# A minibinder for a PucR helix-turn-helix domain

Our target was the PucR C-terminal helix-turn-helix domain-containing protein from Mycoplasmatota.

Target sequence: MNAREAYVWMKRVDQEAMAAFFTAYGDIRVFPAGPDLVRLVIEGDHEDADFQRLRELAVQEFIQDITVFVVPDSPDYPVAAVLSDLPKLGHGVFGAAELVTEAVLRNLTPLRGILRGYYYDLVGAETVDTAVGFIKADQNASRAARRMFMHRNTLNYRLDHFAAKTGIDVRTFTGGLACFLLFRA

Starting binder: SMVREAQRALKASLRLYRRSEKAGGESRRELTRAAYAYQRRFRILAERLHELYGPDYFPRNAR

The two are predicted to dock like this:
Amino acid sequence: MNAREAYVWMKRVDQEAMAAFFTAYGDIRVFPAGPDLVRLVIEGDHEDADFQRLRELAVQEFIQDITVFVVPDSPDYPVAAVLSDLPKLGHGVFGAAELVTEAVLRNLTPLRGILRGYYYDLVGAETVDTAVGFIKADQNASRAARRMFMHRNTLNYRLDHFAAKTGIDVRTFTGGLACFLLFRA
Amino acid sequence: SMVREAQRALKASLRLYRRSEKAGGESRRELTRAAYAYQRRFRILAERLHELYGPDYFPRNAR
Repeated sequence: MNAREAYVWMKRVDQEAMAAFFTAYGDIRVFPAGPDLVRLVIEGDHEDADFQRLRELAVQEFIQDITVFVVPDSPDYPVAAVLSDLPKLGHGVFGAAELVTEAVLRNLTPLRGILRGYYYDLVGAETVDTAVGFIKADQNASRAARRMFMHRNTLNYRLDHFAAKTGIDVRTFTGGLACFLLFRA
Repeated sequence: SMVREAQRALKASLRLYRRSEKAGGESRRELTRAAYAYQRRFRILAERLHELYGPDYFPRNAR
């Protein structure tokens, strides 16, 4: 990964203060994105753990919790739809799976519908059905393959494809929950 | 009610999972197992609610 993009929402903190803080943290370029919102362009390779640490440091600096949206590395991700509801997500670091989960649990319409349609268009119904079937088989590959009359290798290929395209790994706790909630059928 | 049971199962699963992320060794394994058990119970209850009330009914704010 070359560069990561994220958005940070913080109540009543001016753009200069946000820029100074995030620029000091690392190789981060900071762009205004609204009154309480900045866009971060983060150079180099960064893991999700780095964003949790960034959140923790920001809490100490600004004496408030923050909302961080880490833009998935997926083509044509619906960023504008997410930004419309960003203050409503609550505080934390929201990647692809966490965002889906919060959109569903808080019933954020139209965002949850936009995300559902986006992922169906991105990977196709067969791959979604395979991911859901895997989750309903208690994330057990052998059981899922048997139930779907599918070779284990085909199942694993589709699950890998789903993860590569969406950034959501249904073999994990958070990815499995997110996809179950979003595609509940 | 089934709705409250689903909400409690989901809340328990999330709480246990977050604790597992901060734990190590045997404690991490036990917390992870418990989190998945509650997630499974939530899925079963959510499926039954879907069957009873349709695709547009789902426990909102089930945290």

All the structures and binding effects you will meet here are model predictions, and experiments might tell a different story.

## Along the binder's second helix

Let's begin with Tyr36Leu and Gln39Asp, both in the binder's second helix. Following these mutations, the binder was predicted to bind far more weakly. Tyr36 and Gln39 had each packed against target Phe173 and hydrogen-bonded to its backbone, whereas the mutant could not be placed reliably on the target. Leucine cannot make that side-chain bond, and aspartate brings charge to an oily surface, so either could have been responsible. The starting sequence remained our working design.

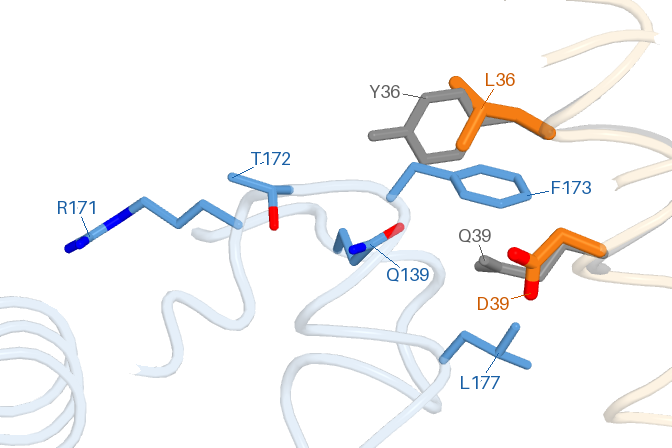
Tyr36Leu and Gln39Asp near target Phe173 and Leu177, overlaid on the earlier pose, with old side chains gray, new ones orange and target residues blue. Only one of the repeated predictions is pictured each time, with dashes for its possible hydrogen bonds; a bond that most other predictions lack is treated as absent in the text.

With Tyr17His in the first helix and Arg43Val in the second, the binder plausibly bound about as well as before, by prediction. His17 kept the tyrosine's packing on target Phe173 and hydrogen-bonded to Thr174. Val43 still touched target Phe180 and reached Lys136, but lacked the arginine's salt bridge to Asp138 and hydrogen bond to the Ile135 backbone. Binder Glu47, meanwhile, gained a salt bridge to target Arg184. Gains may have offset losses, and neither mutation was kept.

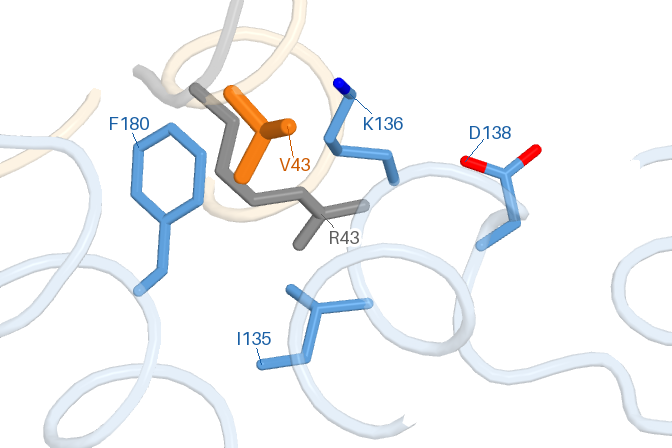
Arg43Val beside target Ile135, Lys136, Asp138 and Phe180.

His50Arg, farther along the second helix, was predicted to hinder binding severely. The histidine had only grazed target Arg184, and the mutant had no dependable binding pose. You might suspect repulsion between the arginines, but so faint a starting contact left the large drop unexplained. We stayed with histidine.

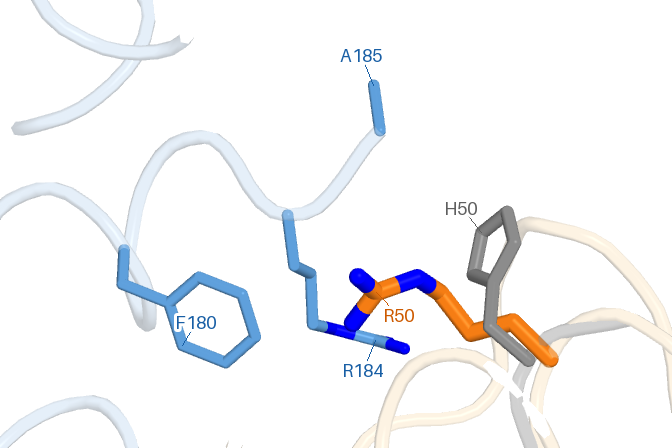
His50Arg near target Phe180, Arg184 and Ala185, overlaid on the earlier pose.

When the binder underwent Arg40His, in the same helix, its complex was expected to form less readily. Arg40 had packed against target Asp138 and formed a salt bridge with it, while the shorter, mostly neutral histidine offered just a hydrogen bond. Losing the charge pair may have mattered in this setting, and the arginine stayed.

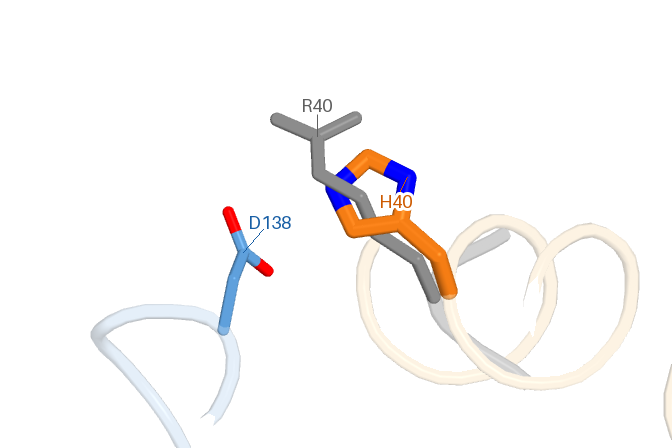
Arg40His facing target Asp138.

The mutant combining Arg43Asp with Gly54Glu, in the loop after the second helix, was a far worse predicted binder than the working design. No convincing pose emerged. Gly54 had made no lasting target contact, but Arg43 had paired with target Asp138, which an aspartate would probably repel. Replacing a flexible loop glycine could also have hurt, and we discarded both mutations.

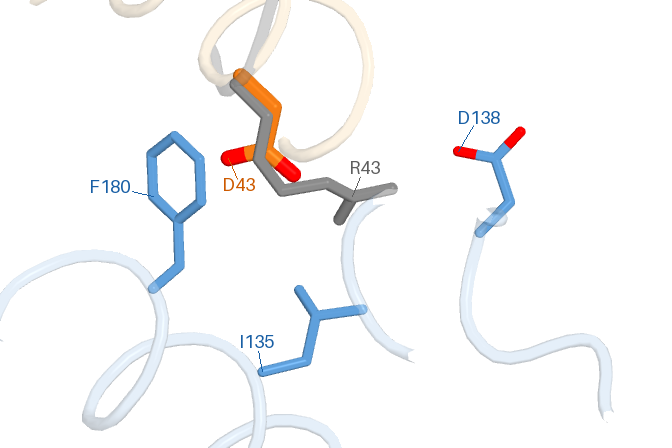
Arg43Asp near target Ile135, Asp138 and Phe180, overlaid on the earlier pose.

## The third helix and the patch at target Phe173

Versus the working design, Pro59Leu, in the binder's third helix, probably gave the stronger binder, according to the model. Proline had held no steady contact, whereas leucine packed against target Val104 and Ala185. Binder Glu47 and Asp56 also gained salt bridges to target Arg184 and Arg112, respectively, although binder Phe58 left Arg184. Covering a small hydrophobic patch likely helped, and this mutant became the working design.

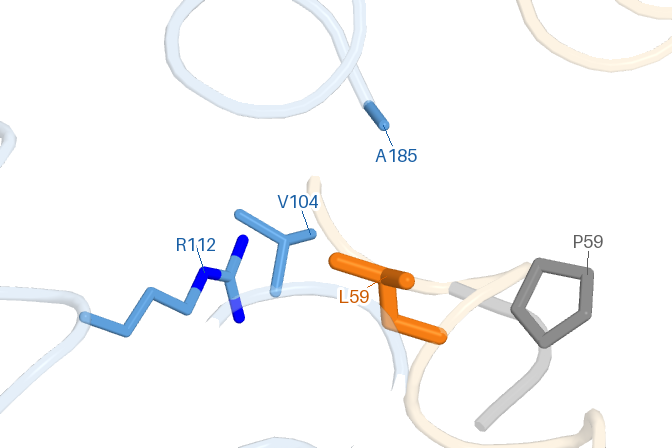
Pro59Leu among target Val104, Arg112 and Ala185.

Following Ala35Asn and Gln39Phe in the second helix, the binder was predicted to bind more strongly. Asn35 touched target Phe173, as alanine had. Phe39 gave up the glutamine's backbone hydrogen bond but packed across target Phe173, Gly176 and Leu177. Binder Leu14 also reached Phe173, while binder Phe42 lost contact with Leu177. An aromatic ring seemed well suited to this nonpolar surface, though we could not divide the credit between the mutations. Both joined Leu59 in the working design.

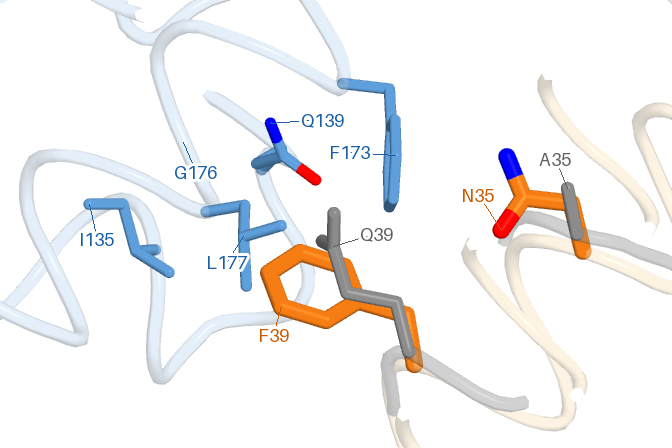
Gln39Phe and Ala35Asn around target Phe173, Gly176 and Leu177.

## Around target Arg184 and Ala185

With His50Arg in place on this updated background, the modelled binder plausibly bound about the same. By now His50 hydrogen-bonded to both the backbone and side chain of target Arg184. Arginine kept the backbone bond and packed against Arg184, at the price of bringing like charges together. Notice that this mutation had been very costly earlier, so its effect apparently depended on the rest of the interface. It was not adopted.

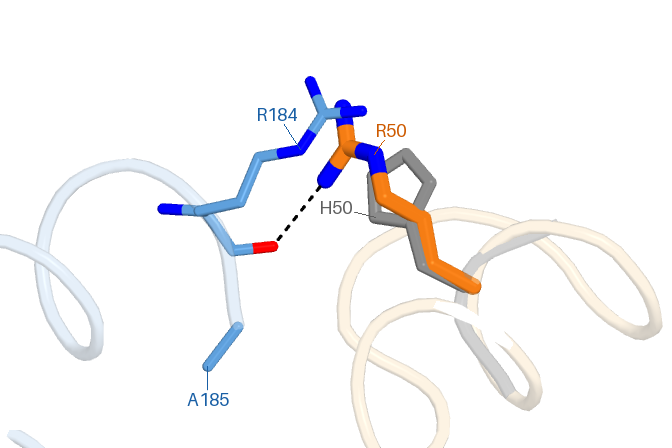
His50Arg beside target Arg184 and Ala185.

Glu47Asp together with His50Arg, both in the second helix, was roughly binding-neutral in the prediction. Asp47 preserved the glutamate's salt bridges to target Lys136 and Arg184 and its packing on Phe180, and Arg50 behaved as it had alone. Negative charge seemed to matter more than length at position 47. The working design was unchanged.

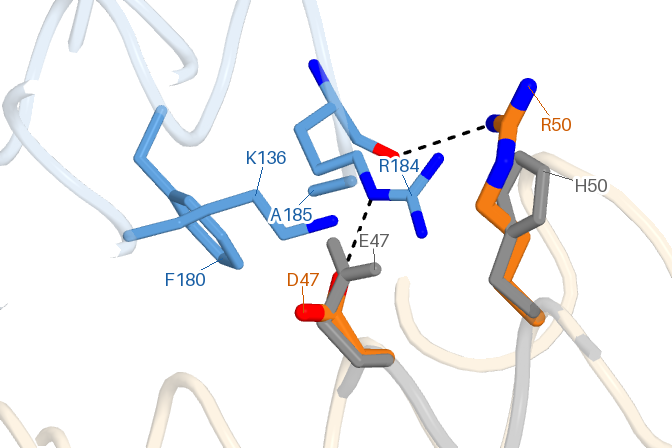
Glu47Asp and His50Arg with target Lys136, Phe180, Arg184 and Ala185.

When we returned to the third helix with Leu59Asp, the complex was expected to form less readily. Aspartate abandoned the leucine's packing on target Val104 and Ala185 and formed a salt bridge with Arg112. That charge pair apparently could not repay the lost hydrophobic contact. Leucine, which had now outperformed both proline and aspartate, stayed.

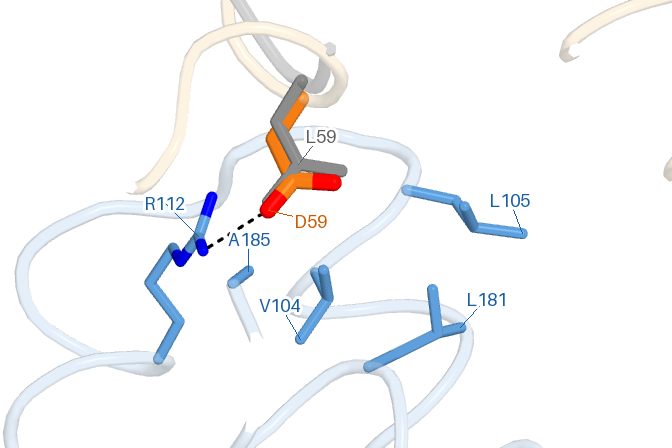
Leu59Asp near target Val104, Arg112 and Ala185.

## Facing target Phe180

The Phe42Arg mutant, altered in the middle of the second helix, was a much worse predicted binder than the working design. Phe42 had rested on target Phe180 and Leu181, and with arginine the model found no trustworthy pose. Pushing a charge into that hydrophobic surface was probably costly, so we kept the phenylalanine.

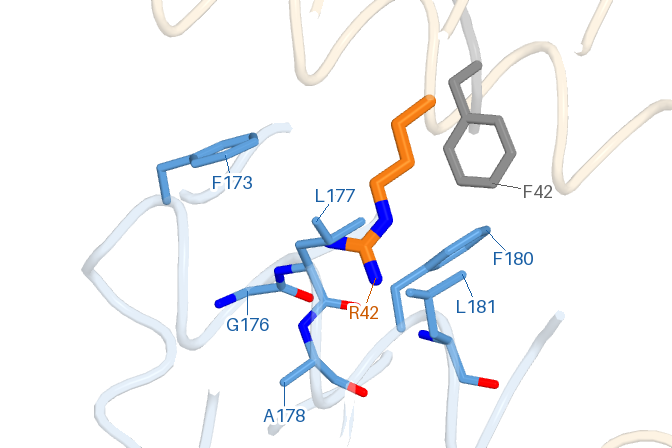
Phe42Arg near target Leu177, Phe180 and Leu181, overlaid on the earlier pose.

Versus the working design, the mutant with Tyr36Ser and Phe42Trp in that helix was probably much the weaker binder, as modelled. Serine lost the tyrosine's hold on target Phe173. Tryptophan retained Phe180 and Leu181 and reached Leu177, but binder Leu10 came away from target Leu177, and binder Phe39 from target Gly176. The larger ring may have crowded its neighbours, or losing the tyrosine may have been enough. Neither mutation went forward.

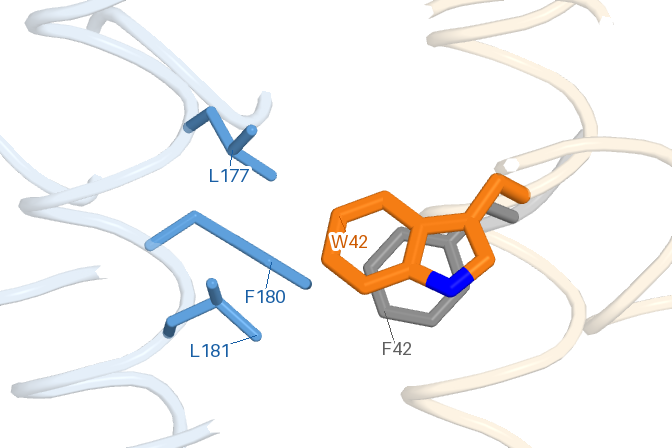
Phe42Trp against target Leu177, Phe180 and Leu181.

Following Arg43Glu, again in the second helix, predicted binding was weaker. Glutamate still packed on target Phe180, but lost the hydrogen bond to the Ile135 backbone and placed negative charge beside Asp138. New hydrogen bonds from binder Arg40 to target Gln139 and the Asp138 backbone did not make up the difference. Since neutral valine had been tolerated at position 43 in a double mutant, repulsion seemed the likelier problem. We retained Arg43.

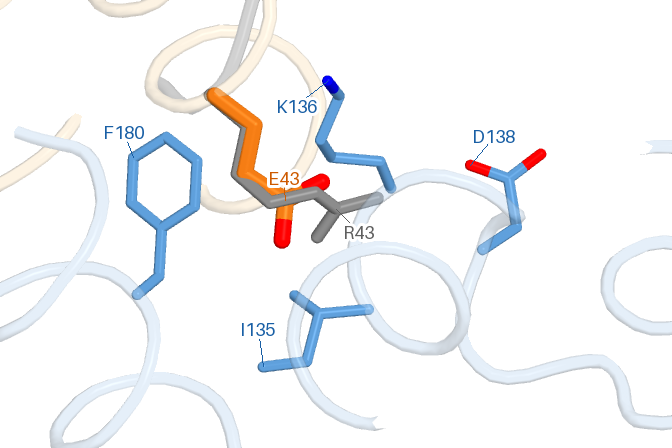
Arg43Glu beside target Ile135, Asp138 and Phe180.

## The binder's tail and helical face

With Arg63His at the binder's C-terminus, the model suggested essentially the same binding. Arginine had packed on target Leu105 and hydrogen-bonded to its backbone, while histidine made no persistent contact. Those interactions at the chain's end apparently contributed little, and the working design stood.

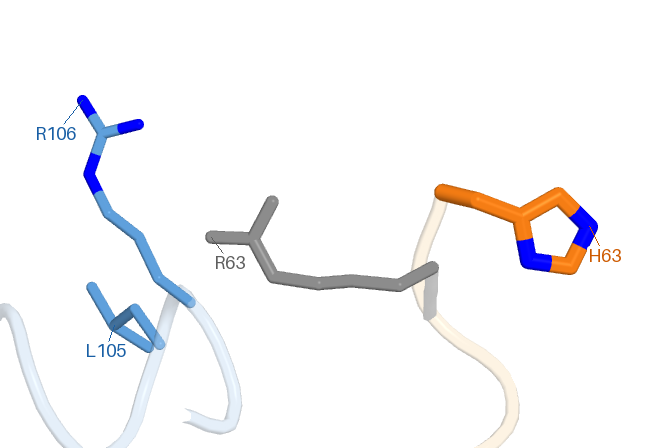
Arg63His near target Leu105 and Arg106.

Arg63Lys was also predicted to be about binding-neutral. Lysine preserved the positive charge, yet it too let go of target Leu105. This reinforced the impression of a loosely held tail, and the mutation was not taken up.

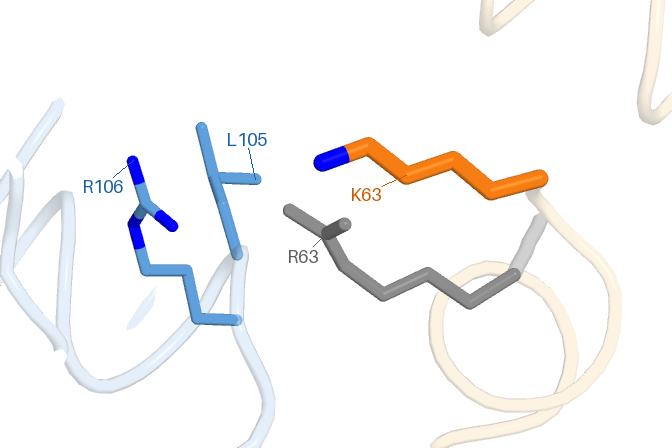
Arg63Lys near target Leu105 and Arg106.

When the second helix received both Arg40His and Glu47Asp, the complex was expected to form about as readily as before. His40 again exchanged the salt bridge to target Asp138 for a hydrogen bond. Asp47 kept its bridges to target Lys136 and Arg184, but no longer packed on Phe180. The contacts did not explain why histidine was tolerated now, when alone it had hurt the starting design. We kept neither mutation.

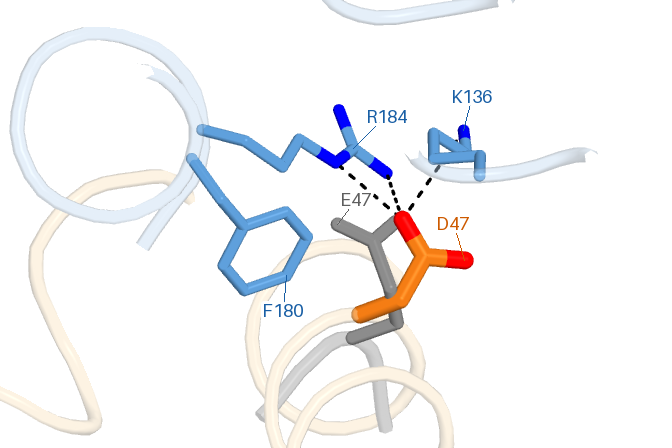
Glu47Asp with target Lys136, Phe180 and Arg184.

The mutant pairing Phe42Leu in the second helix with Arg63Leu in the tail was a far worse predicted binder than the working design. It settled into no reliable pose. Because position 63 had tolerated other substitutions, suspicion fell on position 42, where leucine might have covered target Phe180 and Leu181 less well than a flat ring. Neither mutation was tested alone, and both were set aside.

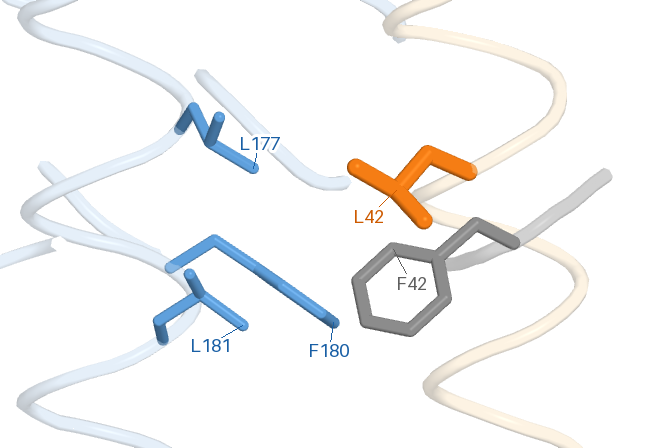
Phe42Leu near target Leu177, Phe180 and Leu181.

Versus the working design, the mutant with Leu10Phe in the first helix and Glu47Leu in the second was probably a much weaker binder, by prediction. Its whole pose changed. Leu10 had packed on target Leu105 and Leu177, whereas Phe10 met Phe173, Leu177 and Phe180. Leu47, unable to bridge target Lys136 and Arg184, lay against Leu105 and Arg106 instead. Added bulk, lost charge or both may have displaced the binder, and we dropped the pair.

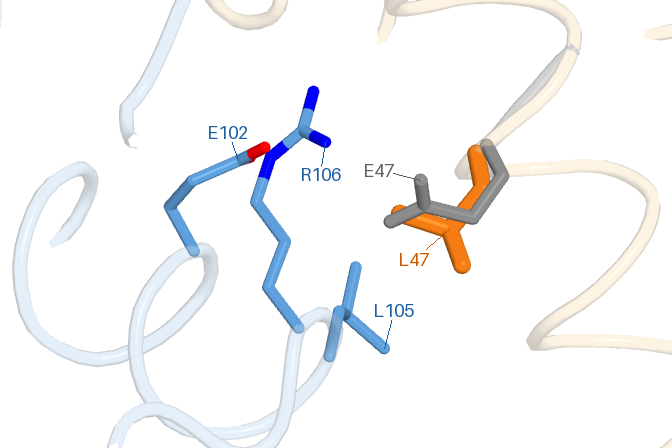
Glu47Leu near target Glu102, Leu105 and Arg106, with the old binder overlaid on the new pose.

## The interface as a whole

The best design overall carried Ala35Asn, Gln39Phe and Pro59Leu. It had a confidently modelled interface and was predicted to bind better than the starting sequence.

Final binder: SMVREAQRALKASLRLYRRSEKAGGESRRELTRANYAYFRRFRILAERLHELYGPDYFLRNAR

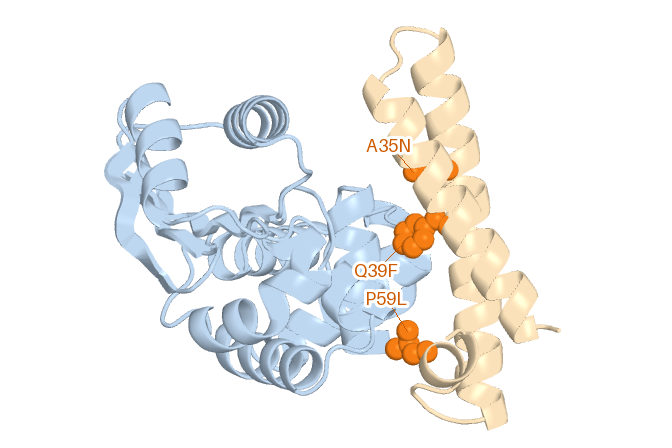
The final complex, with the target pale blue, the binder pale orange and side chains that differ from the start as orange spheres.

So what did this target want? The predictions favored hydrophobic coverage of target Phe173, Leu177, Phe180 and Leu181, supplied chiefly by binder Leu10, Tyr36, Phe39 and Phe42. Tyr36 added a backbone hydrogen bond, and every mutant that replaced it or Phe42 fared far worse, though most carried another mutation. Leucine at binder position 59 was favored for covering target Val104 and Ala185.

Around that core, the predictions favored complementary charge: an acid at binder position 47 for target Lys136 and Arg184, and, less strictly, arginines at 40 and 43 for target Asp138. Histidine was the safer choice at binder position 50, while the tail accepted histidine or lysine. The things to avoid, in these models, were acids at binder positions 43 and 59, arginine at 42, and trading hydrophobic packing for a salt bridge at the edge.